The target is a bacterial excinuclease ABC C subunit domain protein, and the sequence used here may be just one domain of it. Its binding site lies toward the C-terminal end, across helices and adjoining loops that mix hydrophobic and charged side chains.

Target sequence: MSPRRDWNVYMIRCTDGSLYTGIATDVQRRFREHRSGGVRAAKYFRGHHPEGIVFSRKVGSRRSALMVEAKIKKASKQVKEALIADPPLIDPWMPTGCKG

Starting design, a 78-residue minibinder: QEERRRRRARRFLRRMARELNRLEKSPKASRADKHRARSIKRLVRRILREVPQIDIKKLALILTFLFAMLIELIAAAQ

Structure prediction before any mutation:
Amino acid sequence: MSPRRDWNVYMIRCTDGSLYTGIATDVQRRFREHRSGGVRAAKYFRGHHPEGIVFSRKVGSRRSALMVEAKIKKASKQVKEALIADPPLIDPWMPTGCKG
Amino acid sequence: QEERRRRRARRFLRRMARELNRLEKSPKASRADKHRARSIKRLVRRILREVPQIDIKKLALILTFLFAMLIELIAAAQ
């Protein structure tokens, strides 16, 4: 039994080429919620059709995942494409975790 | 043409590694900044080893990312 769950940061590619960034404990379940278009889907997907998960990385605490999410959201499209092309590039943004 | 771009990329990566070494030894840089410098340096060293094999378009994206990270780190360490 796990008393806590790790949060992940992820990006979804939409059919128009745009990228959505979010956090979740279960990225596959969150993607299915977004794709369903129901009340649990982010409003972003009302105007953008989600095609697939193109980046996912386990971070740890919710606080740490939110910090990494913010860095990705501030980044240019070109920087986000670099992360998709070579996921370990995210490593310097990852919190030390054990120092928290 | 591609070989010229790869040589330029290697020079750029080596220069980045030198700057990161300076940051790691700087008394002005915080412990967190030095840790980040070390993390970026690991990436720089990996990419430097892989330059001959990396697709040239992908290499350009990676260099852009690494440079942006270095610039942000330098600004933070002031």
């Amino acid at each position: 039994m796990s008393p806590r769950r790790d949060w992940n940061v992820y990006m979804i590619r939409c059919t128009d080429g745009s990228l959505y960034t979010g956090i979740a404990t279960d990225v596959q379940r969150r993607f299915r919620e977004h794709r369903s278009g129901g009340v649990r889907a982010a409003k972003y997907f009302r105007g953008h059709h989600p095609e697939g998960i193109v980046f996912s990385r386990k971070v740890g605490s919710r606080r740490s995942a939110l910090m990494v999410e913010a860095k990705i959201k501030k980044a240019s499209k070109q920087v986000k494409e670099a992360l998709i092309a070579d996921p370990p590039l995210i490593d310097p943004w990852m919190p030390t975790g054990c120092k928290g | 043409q591609e070989e010229r771009r790869r040589r330029r990329a290697r020079r750029f990566l080596r220069r980045m590694a030198r700057e990161l070494n300076r940051l790691e030894k700087s008394p002005k840089a915080s412990r967190a900044d030095k840790h980040r410098a070390r993390s970026i340096k690991r990436l720089v060293r990996r990419i430097l080893r892989e330059v001959p094999q990396i697709d040239i378009k992908k290499l350009a994206l990676i260099l852009t990312f690494l440079f942006a990270m270095l610039i942000e780190l330098i600004a933070a360490a002031q």

The binder meets this site with its second and third helices. Every structure and binding effect described here is computed, not measured. Each mutant carries one or more swaps in the binder and is compared with the running best, initially the starting design.

How do L43M, R46P and M69Q together change binding to the target?

Prediction: They erode it severely. In the starting design, Leu43 rests on the target's Pro88, Leu89 and Pro92, Arg46 forms a salt bridge with its Asp86, and Met69 covers its Pro92 and Trp93. The mutant has no reliable bound pose. Proline removes the charge and may also distort helix 2, though no swap is tested alone.

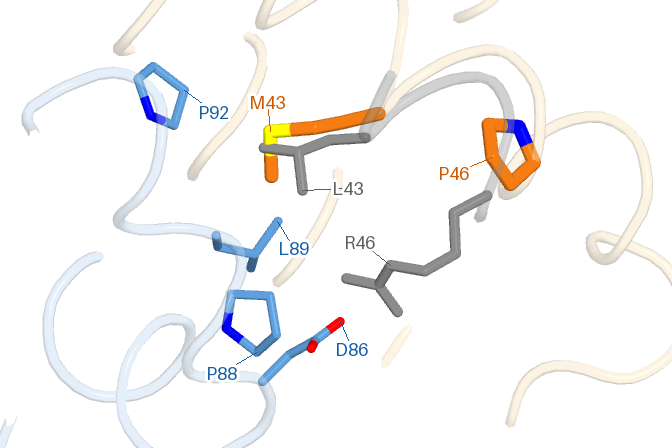
L43M and R46P near the target's Asp86, Pro88, Leu89 and Pro92, with old side chains gray, new ones orange and target residues blue. Throughout, dashed lines are the polar contacts of just the one model drawn; the discussion ignores those that don't recur across predictions.

Are I62D, F65M and M69V likely to strengthen binding?

Prediction: No, they probably weaken it greatly. These helix 3 positions cover a hydrophobic patch, with Phe65 alone touching the target's Val79, Ala82, Leu83, Leu89 and Trp93. The mutant finds no convincing placement. Aspartate at 62 would put a negative charge beside the target's Asp86 and Leu89, a plausible contributor.

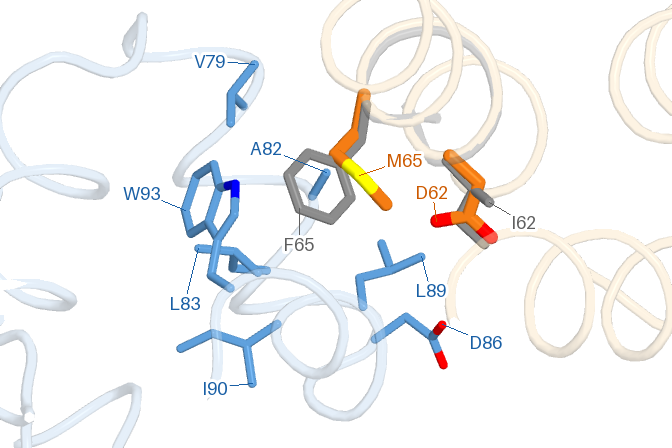
F65M and I62D, overlaid on the earlier pose, with the target's Val79, Leu83, Asp86, Leu89 and Trp93.

Is the I40M, L43A, M69R mutant going to bind the target worse?

Prediction: Yes, far worse. All three original side chains touch the target's Pro92, and the model cannot place the mutant with confidence. Shrinking one hydrophobic side chain while giving another a charge may leave that proline poorly covered.

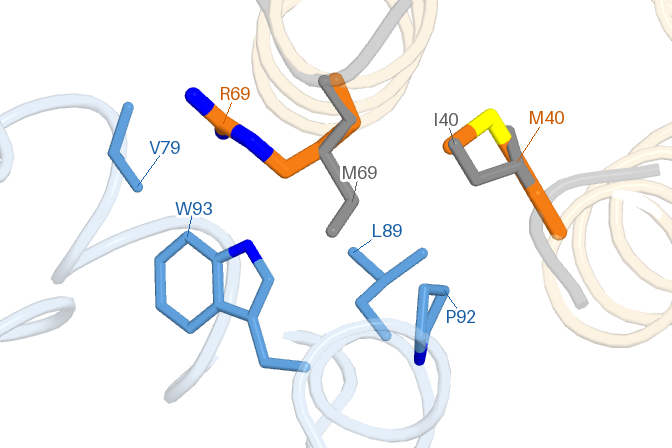
M69R and I40M with the target's Val79, Leu89, Pro92 and Trp93.

What happens to binding if we go with L43I, R46H and I62V?

Prediction: It gets much weaker. No dependable pose remains. The swaps at 43 and 62, both against the target's Leu89, are chemically modest. Histidine, however, is shorter than arginine and mostly uncharged, so it would struggle to keep the salt bridge to the target's Asp86.

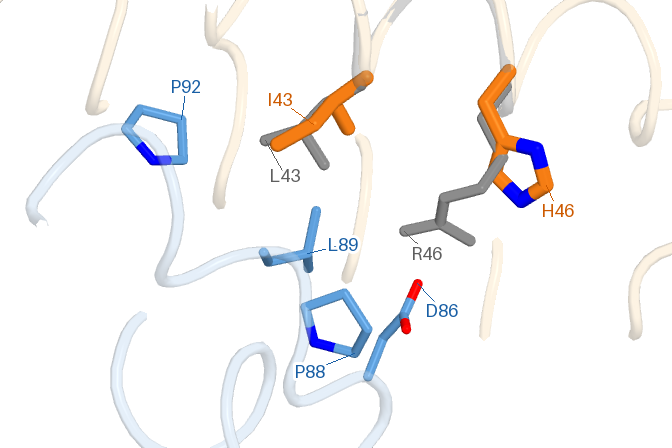
L43I and R46H with the target's Asp86, Pro88, Leu89 and Pro92.

Would the H35A mutant be a stronger or a weaker candidate?

Prediction: Neither; it seems equivalent. His35, on helix 2, leans on the target's loop residue Thr96, whereas alanine makes no lasting contact. That contact appears dispensable, but with nothing gained, the running best keeps histidine.

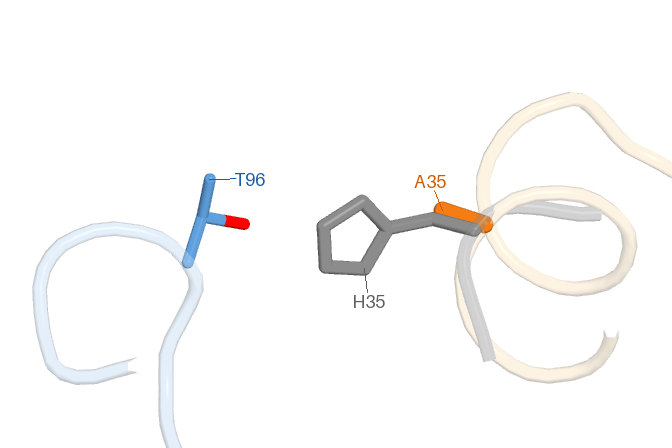
H35A beside the target's Thr96.

Do R36Y, R46Y and K58F make this a better binder?

Prediction: No, a much worse one. Three positive side chains become aromatic, and the pose turns uncertain. Arg36 sits near the target's like-charged Lys71, and Lys58 rests on its Ala85. Any relief from repulsion at 36 may be outweighed by losing the bridge from Arg46 to the target's Asp86.

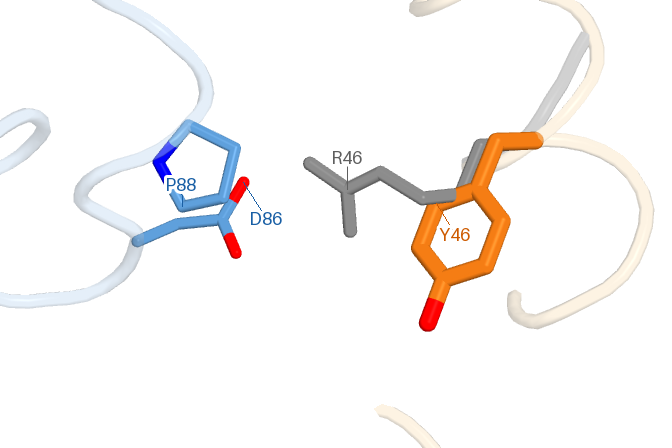
R46Y, overlaid on the earlier pose, with the target's Asp86 and Pro88.

What do R46W, I47T and L61Q do to binding?

Prediction: They erode it sharply. The mutant has no trustworthy pose. Ile47 only grazes the target's Asp86, so likelier causes are the missing charge at 46 and a polar glutamine where Leu61 lies against the target's Glu81 and Ala82.

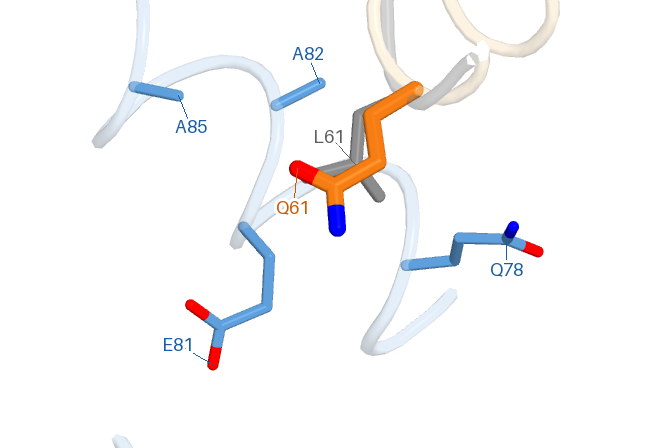
L61Q, overlaid on the earlier pose, with the target's Gln78, Glu81, Ala82 and Ala85.

Are I40K, L43I and R46K likely to strengthen binding?

Prediction: No, they probably weaken it a great deal. Keeping a positive charge at 46 does not secure a clear pose here. Lysine may be a poor substitute for arginine, but the charge introduced at 40, against the target's Pro92, or the branched isoleucine at 43 could also be responsible.

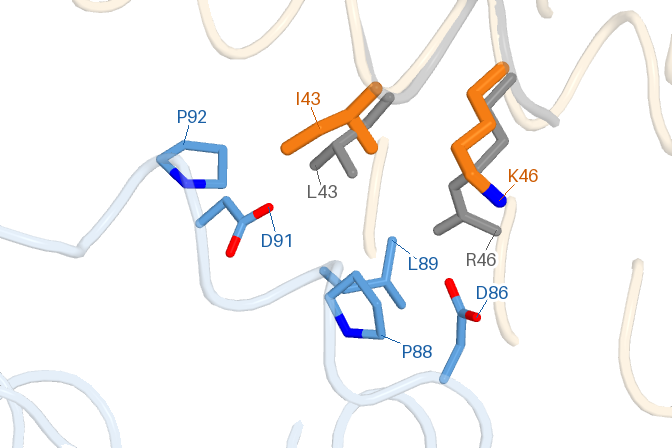
L43I and R46K, overlaid on the earlier pose, with the target's Asp86, Pro88, Leu89 and Pro92.

Is the L61Y mutant going to bind worse?

Prediction: Yes, much worse. Tyrosine keeps leucine's contacts with the target's Glu81 and Ala82 and adds its Gln78, so the contacts do not explain the drop. The larger, more polar ring may fit less comfortably against this target helix.

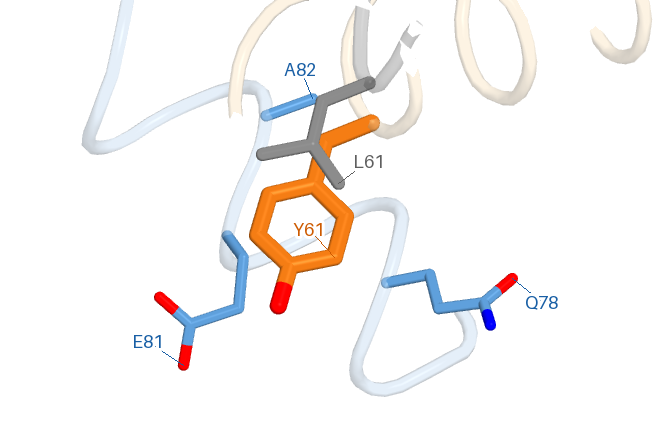
L61Y with the target's Gln78, Glu81 and Ala82.

What happens if we go with R46L?

Prediction: Binding gets far weaker. Leucine cannot form the salt bridge to the target's Asp86, and this swap alone leaves no reliable pose. That suggests the bridge anchors the starting design, which fits every earlier mutant that replaces Arg46.

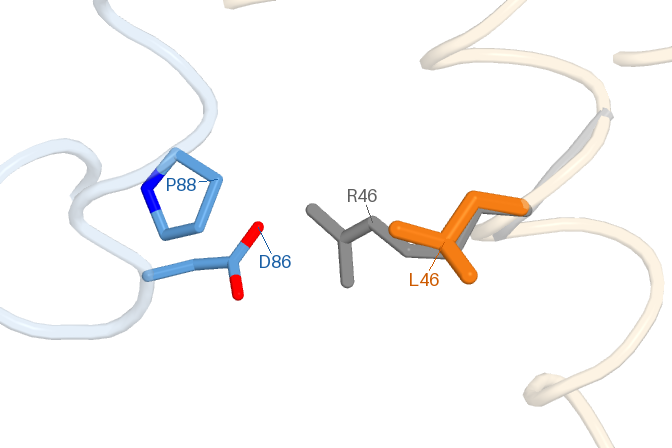
R46L, overlaid on the earlier pose, with the target's Asp86 and Pro88.

Would R36M give a stronger or a weaker candidate?

Prediction: Stronger, it seems. Arginine holds a positive charge near the target's Lys71, while neutral methionine settles on its Pro92. Trading repulsion for hydrophobic contact probably explains the gain. Elsewhere, the binder's Lys58 reaches the target's Asp86, and Leu66 eases away from the target's Leu89. This mutant becomes the running best.

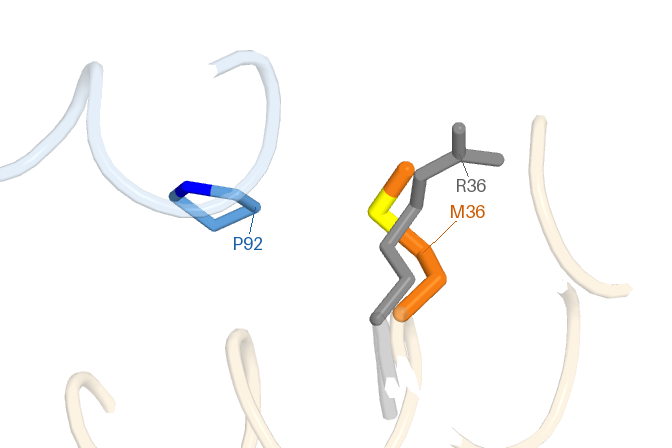
R36M beside the target's Pro92.

Do A29L, L66F and M69N make this a better binder?

Prediction: Yes, they do. Phe66 presses on the target's Leu89, which leucine only brushed. Asn69 gives up methionine's contact with the target's Pro92 but stays against its Trp93 and gains a hydrogen bond to it. Loop position 29 makes no steady contact either way. The binder's Lys58 also forms a salt bridge with the target's Asp86, while Phe65 leaves the target's Ala82. Credit cannot be divided, and all three swaps join the running best.

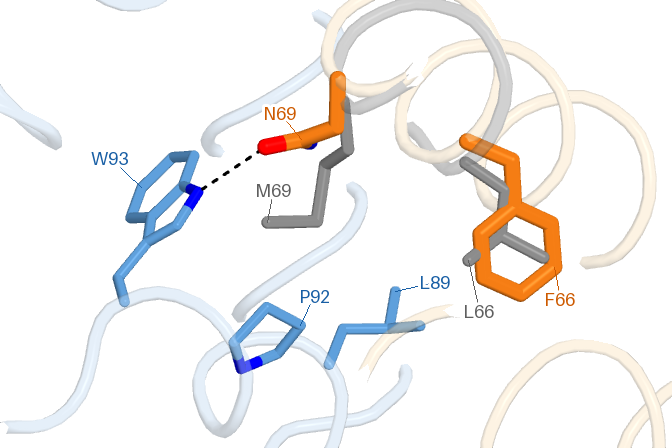
M69N and L66F with the target's Leu89, Pro92 and Trp93.

How do R5Q, L43H and T64I change binding?

Prediction: They boost it. Leu43 lies on the target's Leu89 and Pro92, whereas histidine sits against its Pro88 and Asp91, hydrogen bonding to Asp91 and the Pro88 backbone. Ile64 rests on the target's Gln78, which threonine hardly reached. Position 5, on helix 1, has no steady contact before or after. The hydrogen bonds and added packing plausibly both help, and all three swaps are carried forward.

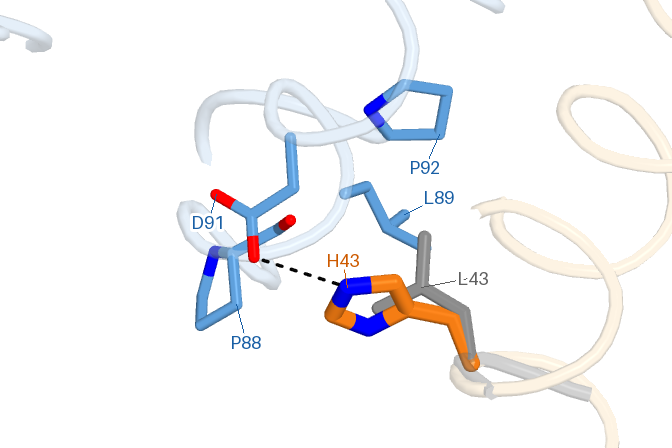
L43H with the target's Pro88, Leu89, Asp91 and Pro92.

Are H43P, K58P and E72D likely to strengthen binding?

Prediction: No, they probably weaken it. Pro43 touches the target's Pro92 but loses both hydrogen bonds. Pro58 gives up a hydrogen bond to the target's Ala85 backbone and the bridge to its Asp86. The shorter Asp72 loses glutamate's salt bridge with the target's Lys71. The binder's Met36 gains contact with the target's Trp93, apparently too little to offset these losses and any helix strain from the prolines.

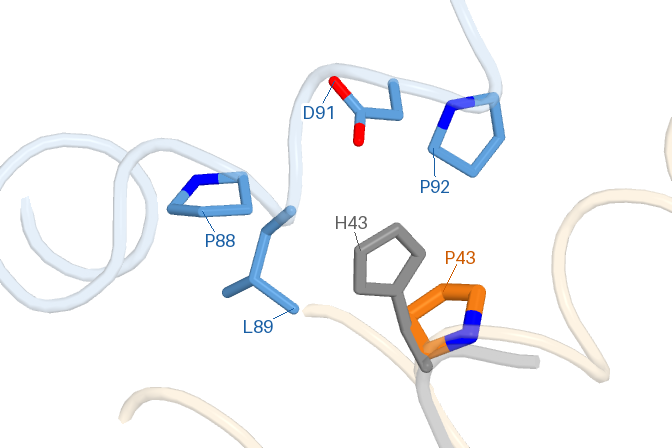
H43P with the target's Pro88, Leu89, Asp91 and Pro92.

Is the I40T, R42Q, F66L mutant going to bind worse?

Prediction: No, about equally. Thr40 only skims the target's Pro92, Leu66 keeps contact with its Leu89, and position 42 stays unengaged. The binder's Lys58 loses its salt bridge and Asn69 some packing, but His35 hydrogen bonds to the target's Met94 backbone and His43 reaches the target's Pro92. These shifts may cancel, and the running best stands.

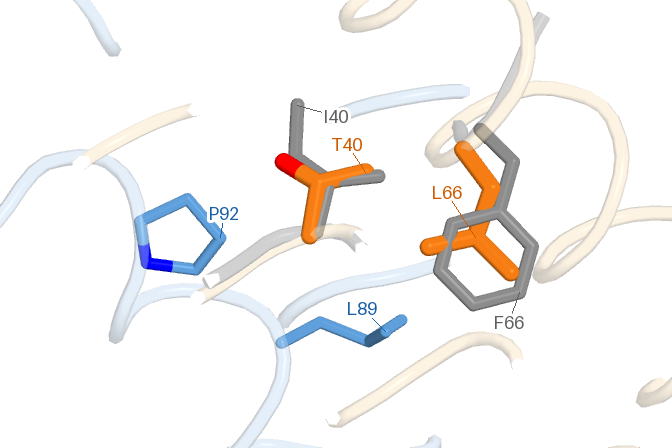
F66L and I40T with the target's Leu89 and Pro92.

What happens if we go with R42I, I62V and F65L?

Prediction: Nothing really; binding is roughly unchanged. Val62 keeps the target's Leu89 but drops its Asp86. Leu65 trades the target's Trp93 for its Ala82, and position 42 still has no steady partner. The binder's His43 gains the target's Leu89, while Asn69 loses its packing on the target's Trp93. The patch seems to tolerate somewhat smaller hydrophobic side chains, but these swaps are not kept.

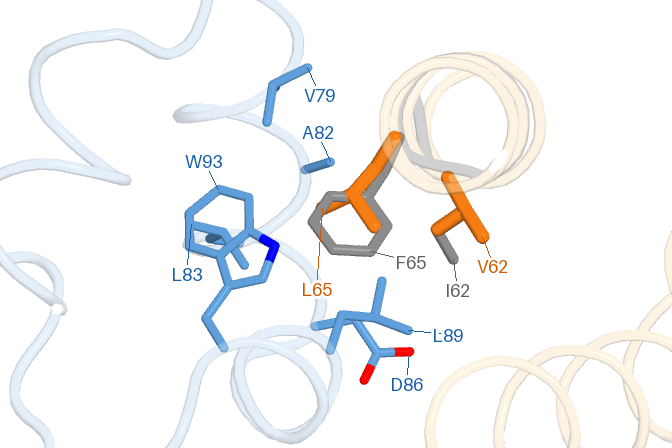
F65L and I62V with the target's Val79, Ala82, Leu83, Leu89 and Trp93.

Would H43R, A68N and N69G give a stronger or a weaker candidate?

Prediction: Much weaker, it seems. Arg43 abandons histidine's hydrogen bonds and pairs with the target's Asp86, while the binder's Arg46 loses that same partner, suggesting competition. Gly69 loses hold of the target's Trp93 and may loosen helix 3. Asn68 makes firmer contact with the target's Val79 than alanine does, apparently without compensating.

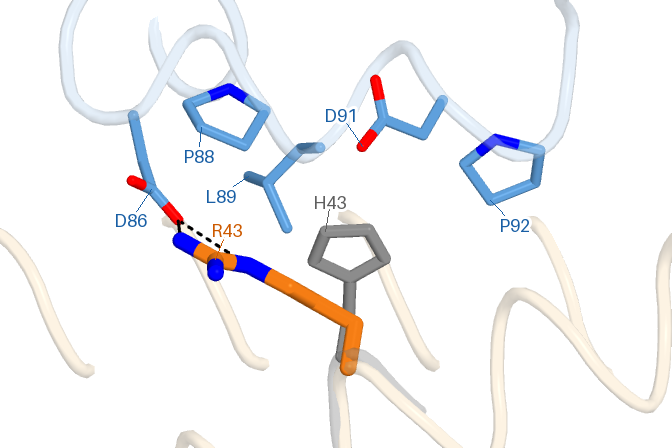
H43R with the target's Asp86, Pro88 and Asp91.

Do H43L, F66L and N69M make this a better binder?

Prediction: No, a worse one. These reversions to starting residues still touch the target's Pro88, Leu89, Pro92 and Trp93, but the hydrogen bonds from 43 and 69 disappear. Since F66L is tolerated in an earlier mutant, those bonds are the likelier loss, though neither swap is isolated.

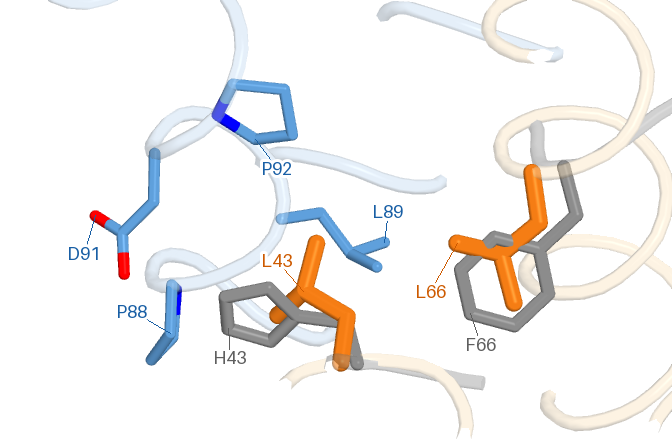
H43L and F66L with the target's Pro88, Leu89, Asp91 and Pro92.

The overall best design carries R5Q, A29L, R36M, L43H, T64I, L66F and M69N. It is predicted to bind far better than the start, with a confidently modelled interface.

Final design: QEERQRRRARRFLRRMARELNRLEKSPKLSRADKHMARSIKRHVRRILREVPQIDIKKLALILIFFFANLIELIAAAQ

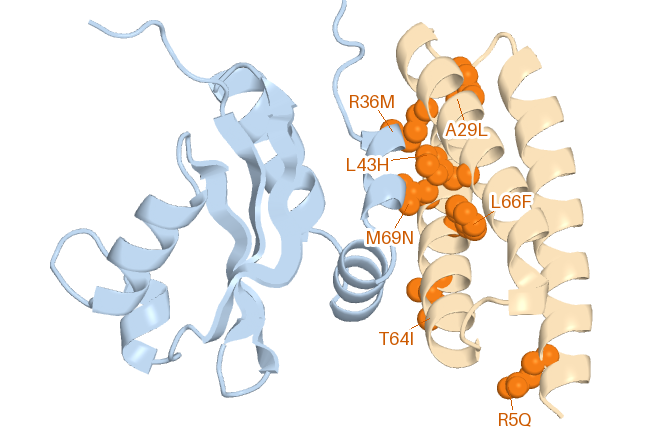
The final complex, with the target pale blue, the binder pale orange and side chains that differ from the start as orange spheres.

Against this target, the predictions favor a hydrophobic center held by well-placed polar contacts. On binder helix 2, they favor arginine at 46 for the target's Asp86, neutral methionine at 36 against its Pro92, and histidine at 43 for its Asp91 and Pro88 backbone.

On helix 3, they favor leucine at 61, hydrophobic side chains of somewhat flexible size at 62, 65 and 66 over the target's Val79, Leu83 and Leu89, and asparagine at 69 for its Trp93. The best design also sets Ile64 against the target's Gln78, and pairs Lys58 and Glu72 with the target's Asp86 and Lys71.

The clearest things to avoid are leucine in place of Arg46, tyrosine at 61, and arginine at 36 near the target's Lys71. Combined swaps also suggest avoiding other replacements at 46, proline or glycine in the contact helices, charges on the hydrophobic patch, and an arginine at 43 that competes for the target's Asp86.